# A minibinder against a thioredoxin domain from Rhodosorus marinus

A phenylalanine stands out on a loop near the target's N-terminus, an aromatic ring in an arginine-rich stretch. The target is a thioredoxin domain-containing protein from Rhodosorus marinus, and the binder is a helical protein of 78 residues. Every structure and outcome here is computed, and none rests on a binding measurement.

Target sequence: MYSFVNGVGFESRRGGVAKRERRARFTVVEAVRSLKDADFEESVLKAEKPVLVDFYATWCGPCKLLSPLVDWAGREYKDSLEVYKVNIDEETEYVKMFNISALPHLVLFHNGKDKMHVTGLLKKGELAKQLEEHLQN

Starting binder: QINFKKYEEFLKEIDEEDKPFAEEFIKLLEEFKKTGMPIEDFYEYIAIFISTKFEDVDEEELKKYEKMLKEIAKEMLQ

Modelled complex:
Amino acid sequence: MYSFVNGVGFESRRGGVAKRERRARFTVVEAVRSLKDADFEESVLKAEKPVLVDFYATWCGPCKLLSPLVDWAGREYKDSLEVYKVNIDEETEYVKMFNISALPHLVLFHNGKDKMHVTGLLKKGELAKQLEEHLQN
Amino acid sequence: QINFKKYEEFLKEIDEEDKPFAEEFIKLLEEFKKTGMPIEDFYEYIAIFISTKFEDVDEEELKKYEKMLKEIAKEMLQ
């Protein structure tokens, strides 16, 4: 793959397209909001919109890989979905209630019920397909 | 052997204020390395990572950065 990247278009575009005021900028994308057990019922179970909850831990390497995908879902479906994350070392009540035993773990809630469970890493297309199946219902 | 030529090239392409993005990418790559998954699976995470971290960027510049990050991943996952 080396020859494809180095040879294509860099120099011809460096001065014109990437003019200083229009260059790519790393921005702090608003992070998915963390939930505490005290807020879970109101923010998730009583929510009017479906809610995706990312159960994670800071020691979970694969959770870090999944994080950008969860951020993407929050942005892609912002009008039809709420997204939160729960640190399982700090918040244990709903982890126990919904039997979260392996990480990463995603749960989609709607109308107070856990509609979808996904354990482990998944691709963007797989997440989108599962979410859209439930958001259409 | 532990040569980050592509990483250094990428650092020259981004502004100083964007260097935390490069550091975050390396951490993500290190976590992927631990999984043992084929590099092709990581390319999708690279694309998502870029799309969630850069705003107000034209499509061609995003593709440029995506290609550069893939080169870094290839170099470092050997």

That phenylalanine is the target's F26. The site also includes a target helix bearing K64, L65, P68, L69, D71, W72 and R75, and a stretch from L121 to K124. Each step mutates the incumbent, the best binder so far, and is judged against it. Mutated positions always belong to the binder.

## The F26 loop and the L65 helix

Step 1, F to L at position 21 with E to A at position 61, is predicted to weaken binding. Binder F21 lies against target F26, while E61 only grazes target R22 and R23. The mutant cannot be placed reliably. Losing the ring is a plausible cause, but the two mutations are not separated.

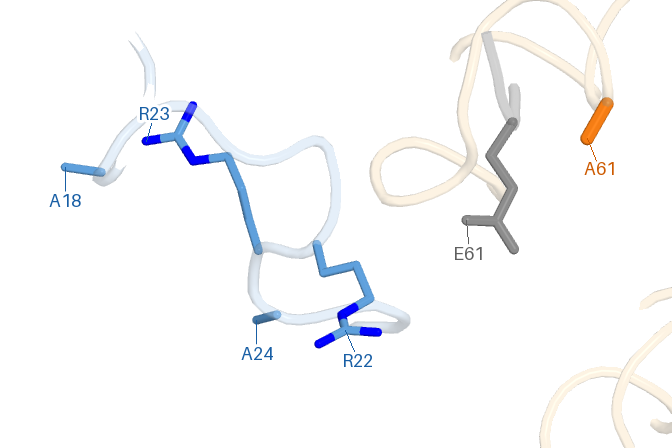
E to A at position 61 near target R22 and R23, with the old side chain gray, the new one orange and target residues blue. Dashes in these pictures mark polar contacts in a single prediction; only those that persist from model to model count as bonds in the text.

Step 2 pairs E to Q at position 55 with D to R at position 56 and is expected to reduce affinity. In this binder loop, E55 rests on target T27 and D56 has no lasting partner. No dependable pose emerges, perhaps because the added positive charge suits the target's arginines poorly.

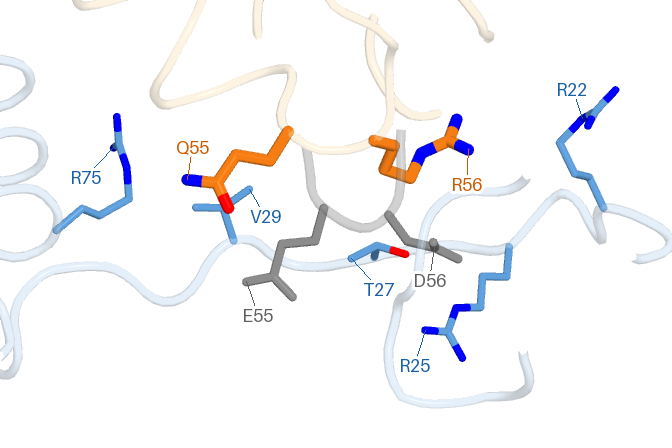
E to Q at position 55 and D to R at position 56, with target R22, R25, T27, V29 and R75.

Step 3, L to F at position 28, leaves predicted binding about the same. From helix 2, the leucine touches target L65, and the larger ring reaches P68 too as the pose shifts. The wider contact brings no clear benefit, and the incumbent stays.

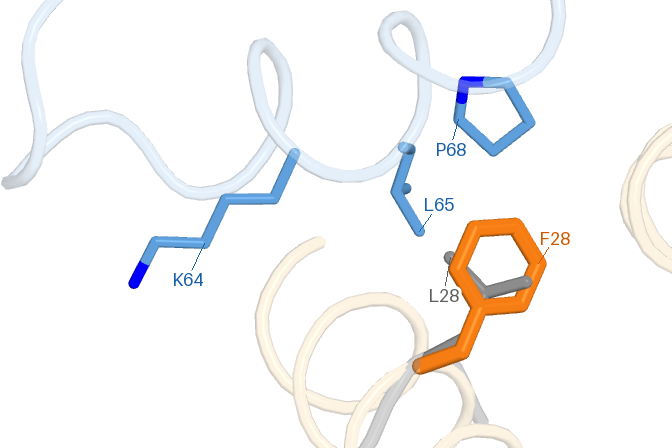
L to F at position 28 beside target K64, L65 and P68.

In step 4, E to A at position 55 makes little difference to expected affinity and is not kept. Alanine only brushes target R25 and T27 in a shifted pose, so the glutamate's contact with T27 appears dispensable.

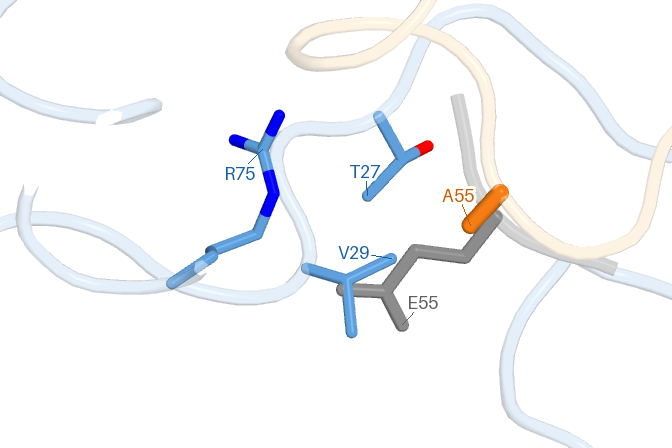
E to A at position 55, with target T27, V29 and R75.

With E to N at position 24 and K to E at position 53, the step 5 mutant is less likely to bind, by the model. Binder E24 has no regular partner, but K53 leans on target F26 and hydrogen-bonds to T27. The placement becomes uncertain. The charge reversal is the likelier culprit, though it is not tested alone.

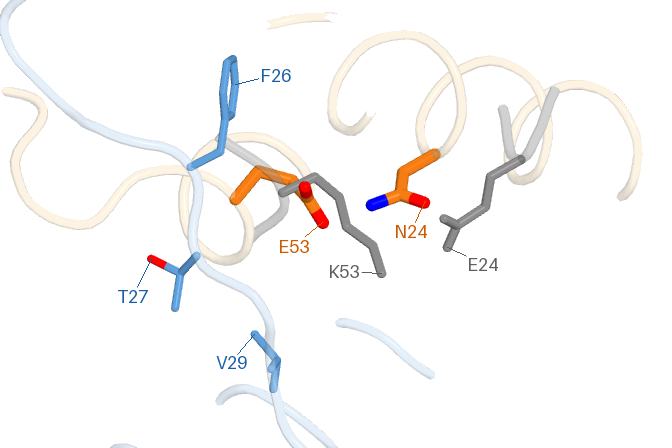
K to E at position 53 and E to N at position 24, with target F26, T27 and V29.

Step 6 combines L to F at position 28 with T to V at position 52 and is predicted to strengthen binding. The pose shifts, and binder F28 again spans target L65 and P68. On helix 3, valine keeps the threonine's contacts with target D71 and W72 and adds P68. Since F28 alone is neutral, the gain points to valine, possibly in concert with the ring: a methyl in place of a hydroxyl should suit the nonpolar faces of proline and tryptophan. Both mutations enter the incumbent.

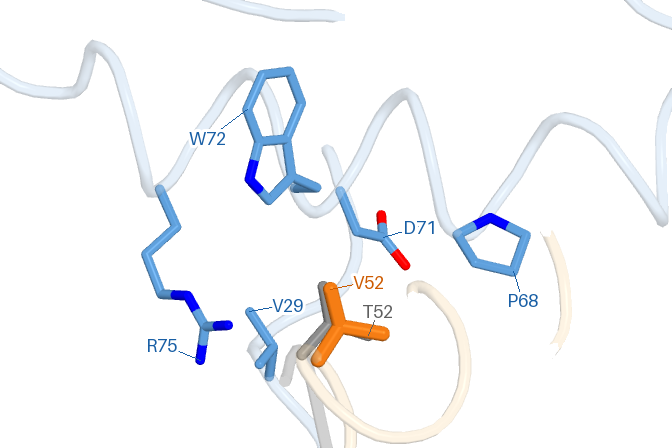
T to V at position 52 among target V29, P68, D71, W72 and R75.

## The rim of the interface and the binder's loops

Step 7, M to R at position 37, is predicted to diminish binding. The methionine, in a binder loop, lies on target L121, whereas arginine meets P62 in a shifted pose. Binder E44 also loses its hydrogen bond to the backbone of target K124. A charged group is probably a poor partner for the leucine.

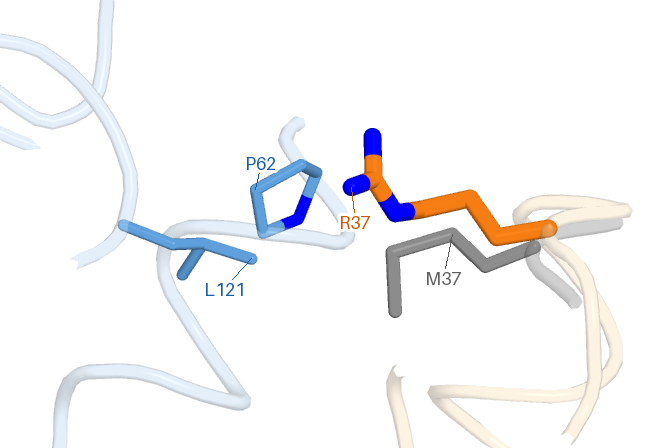
M to R at position 37 with target P62 and L121, the old binder overlaid on the new pose.

E to D at position 24 and V to W at position 57, in step 8, are expected to reduce affinity. Position 24 loses its faint touch on target V28, and tryptophan settles against target R25, which valine only skims. The binder moves, however, parting its E44 from target K123 and its Y45 from target L121. The new contact may cost more than it returns.

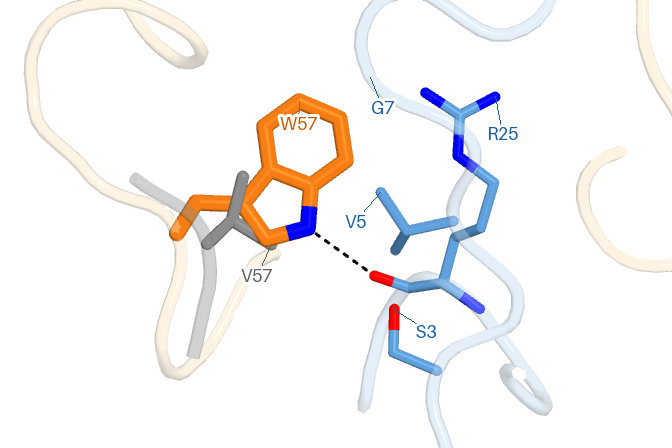
V to W at position 57 with target S3, V5, G7 and R25, the old binder overlaid on the new pose.

Step 9 tries D to S at position 18 alongside M to R at position 37 and is predicted to weaken binding. Serine sits closer to target F26 than aspartate does, but arginine hardly reaches target L121, and the shifted binder loses the hydrogen bond from its Y45 to the backbone of target L122. Arginine is already unfavorable alone, so serine's effect remains unclear.

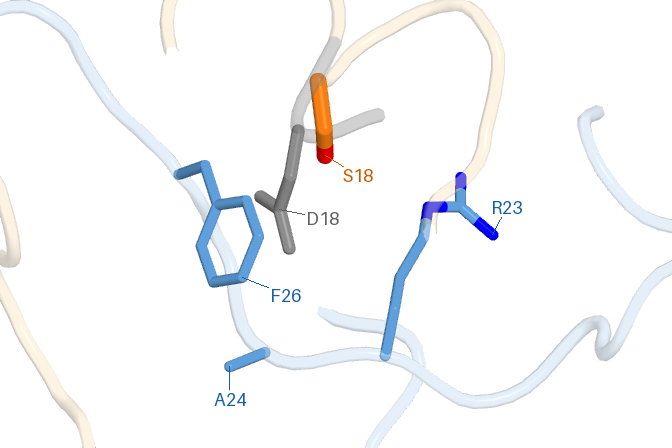
D to S at position 18 with target R23, A24 and F26, the old binder overlaid on the new pose.

After K to L at position 53 in step 10, the design is less likely to bind, by the model, and has no well-defined pose. The lysine's contact is a main-chain hydrogen bond with target T27, which leucine could also make, so the contacts do not explain the loss.

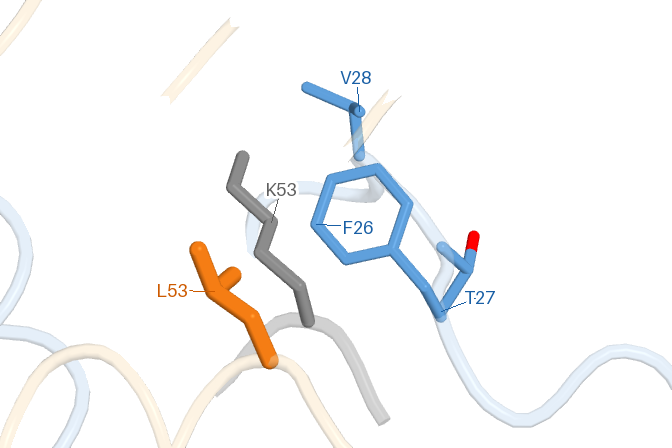
K to L at position 53 beside target F26, T27 and V28.

Step 11, E to N at position 8, is expected to enhance affinity. Neither side chain, on helix 1, holds any contact with the target. Elsewhere, binder E17 meets target A24, and binder D18 gains hydrogen bonds to the backbone of target R25 and F26. The effect seems indirect, and the mutation is carried forward.

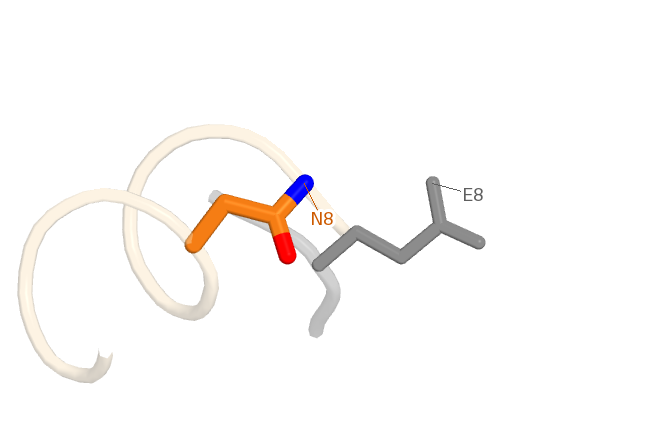
E to N at position 8, with no target residue near enough to draw.

Step 12 makes M to P at position 37 and D to N at position 56, a pair predicted to diminish binding. Proline lies on target L65 instead of L121, and position 56 loses a fleeting contact near the target's N-terminus. As the pose shifts, hydrogen bonds from binder Y45 to target L122 and from binder Y65 to target R25 disappear. Each replacement of M37 loosens its hold on L121, a possible common cause.

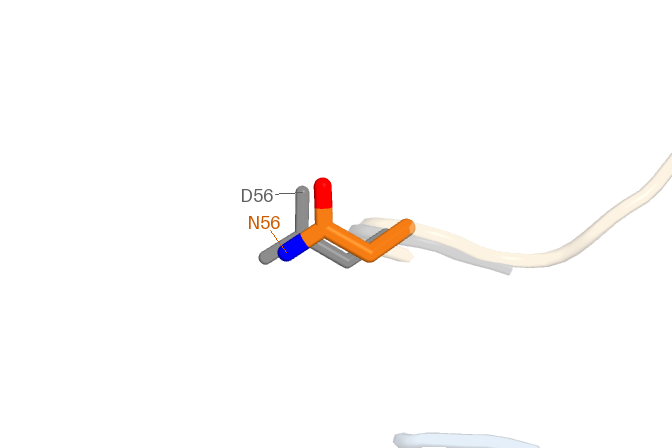
D to N at position 56, the old binder overlaid on the new pose, with no target residue in range.

## Around F26, P68 and K123

Step 13, F to H at position 21, is predicted to weaken binding greatly. Histidine fails to keep the phenylalanine's contact with target F26, the pose shifts, and the contacts gained by binder E17 and D18 in step 11 vanish. A smaller, more polar ring apparently cannot replace this hydrophobic pairing.

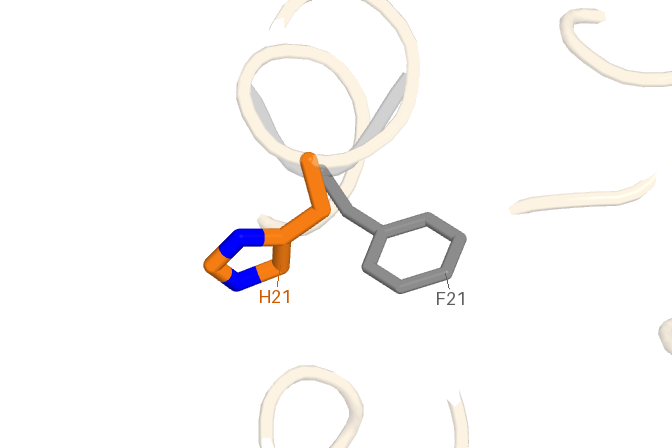
F to H at position 21, the old binder overlaid on the new pose, with no target residue close by.

E to D at position 44 with I to R at position 48, in step 14, is expected to reduce affinity sharply. On helix 3, E44 forms a salt bridge with target K123, and I48 nestles among target P68, L69 and K124. The mutant finds no convincing pose. A positive charge in a nonpolar patch beside lysines is probably costly, though the shorter acid may contribute.

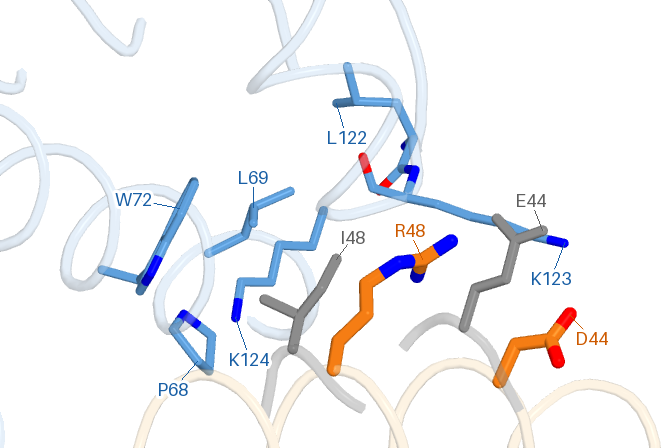
I to R at position 48 and E to D at position 44, with target P68, L69, W72, L122, K123 and K124.

In step 15, I to V at position 48 and F to M at position 54 are predicted to boost binding by a large margin. Valine keeps all of the isoleucine's partners with one carbon fewer. In the loop after helix 3, methionine touches target A24 and F26 where phenylalanine touches R25 and F26. Binder I50 also reaches target F26, although binder Y45 loses its bond to target L122. Smaller or more flexible side chains may let the surfaces fit better, but neither mutation can be credited alone. Both join the incumbent.

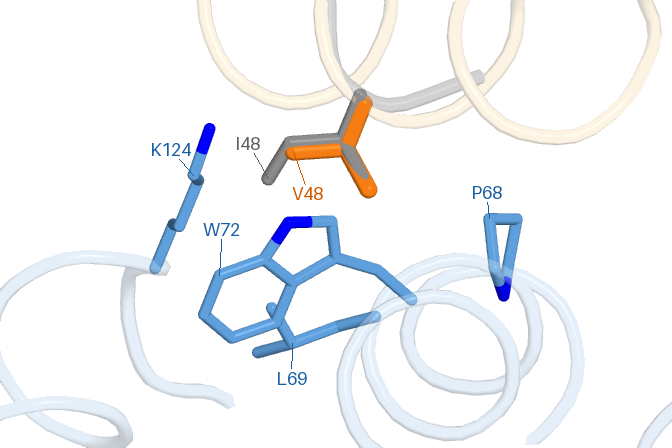
I to V at position 48 among target P68, L69, W72 and K124.

Step 16, E to D at position 31 with E to N at position 44, is predicted to diminish binding. Both salt bridges go: binder D31 still touches target K64 without pairing with its charge, and binder N44 no longer reaches target K123. The shifted pose also parts binder F32 from target L65 and binder V48 from target P68. Glutamate's length and charge appear useful at one or both positions.

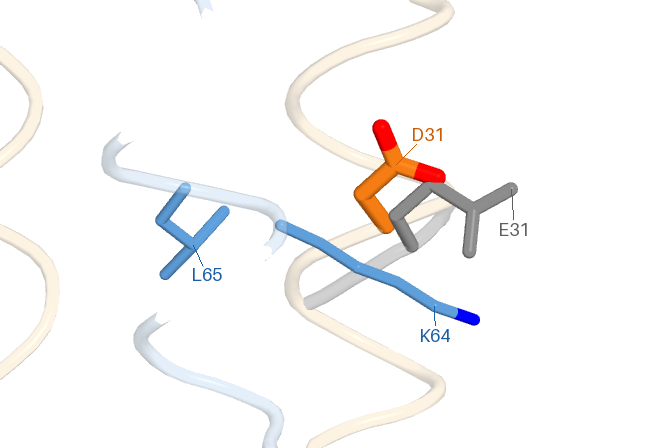
E to D at position 31 with target K64 and L65, the old binder overlaid on the new pose.

## The target's lysines and neighboring nonpolar surface

Step 17, S to E at position 51, leaves expected affinity essentially unchanged and is not adopted. Serine lightly touches target W72 and R75, whereas E51 forms a salt bridge with target K124 and a backbone hydrogen bond to R75. Such a bridge may only repay the cost of displacing water.

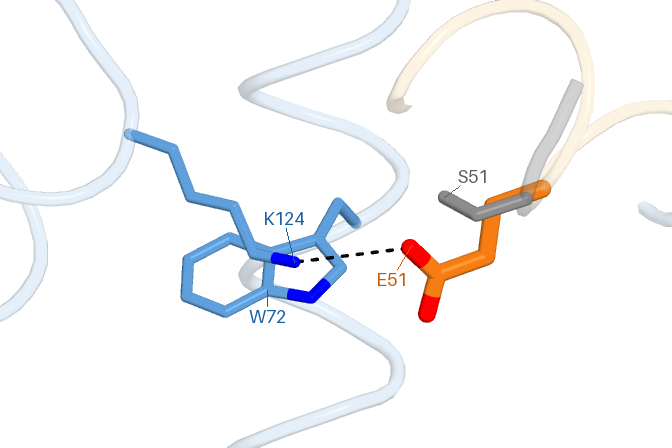
S to E at position 51 near target W72 and K124.

F to M at position 10 and D to E at position 41 make the step 18 mutant less likely to bind, by the model. Binder F10 rests against target F26, and methionine loses that contact. Either acid at position 41 only grazes target K123, so the missing ring is the more plausible cause.

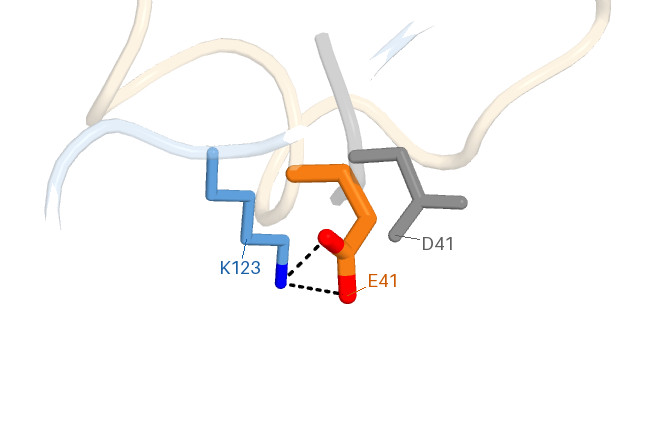
D to E at position 41 beside target K123.

Step 19, F to M at position 21 with F to I at position 28, is predicted to weaken binding. Methionine still meets target F26, and isoleucine still meets target L65 and P68. Yet binder E31 stops lying against target K64 and L65, and binder I50 leaves target F26. The rings may support neighboring contacts, though their separate shares are unknown.

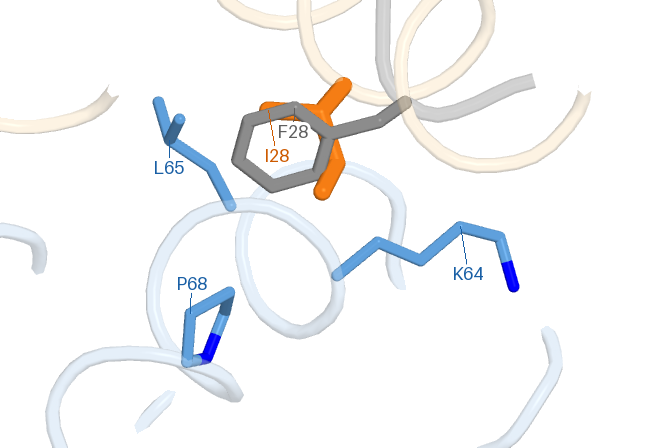
F to I at position 28 beside target K64, L65 and P68.

## The whole interface

The best design comes from step 15 and carries N8, F28, V48, V52 and M54. By the model, it is far more likely to bind than the starting design, and its interface is predicted with confidence.

Final binder: QINFKKYNEFLKEIDEEDKPFAEEFIKFLEEFKKTGMPIEDFYEYIAVFISVKMEDVDEEELKKYEKMLKEIAKEMLQ

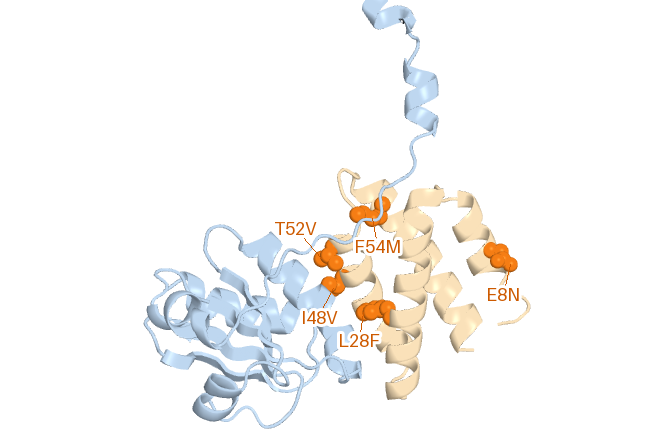
The final complex, with the target pale blue, the binder pale orange and side chains that differ from the start as orange spheres.

The predictions favor a largely hydrophobic enclosure for target F26, built from binder F10, I14, F21, I50, M54 and Y65. Phenylalanine at position 21 has the clearest support. Binder D18 and K53 secure the same target loop through hydrogen bonds to its backbone.

Along the target's helix, they favor binder F28 and F32 over L65, and compact nonpolar valines at positions 48 and 52 against P68, L69 and W72. Glutamates at binder positions 31 and 44 supply the reach and charge for target K64 and K123. Methionine is preferred at position 37 and asparagine at position 8, while positions 51 and 55 tolerate the single mutations tried.

The predictions argue against histidine at position 21, arginine at position 37 or 48, replacing K53, and shortening the two lysine-facing glutamates together. An extra contact or salt bridge is not enough by itself to raise predicted affinity.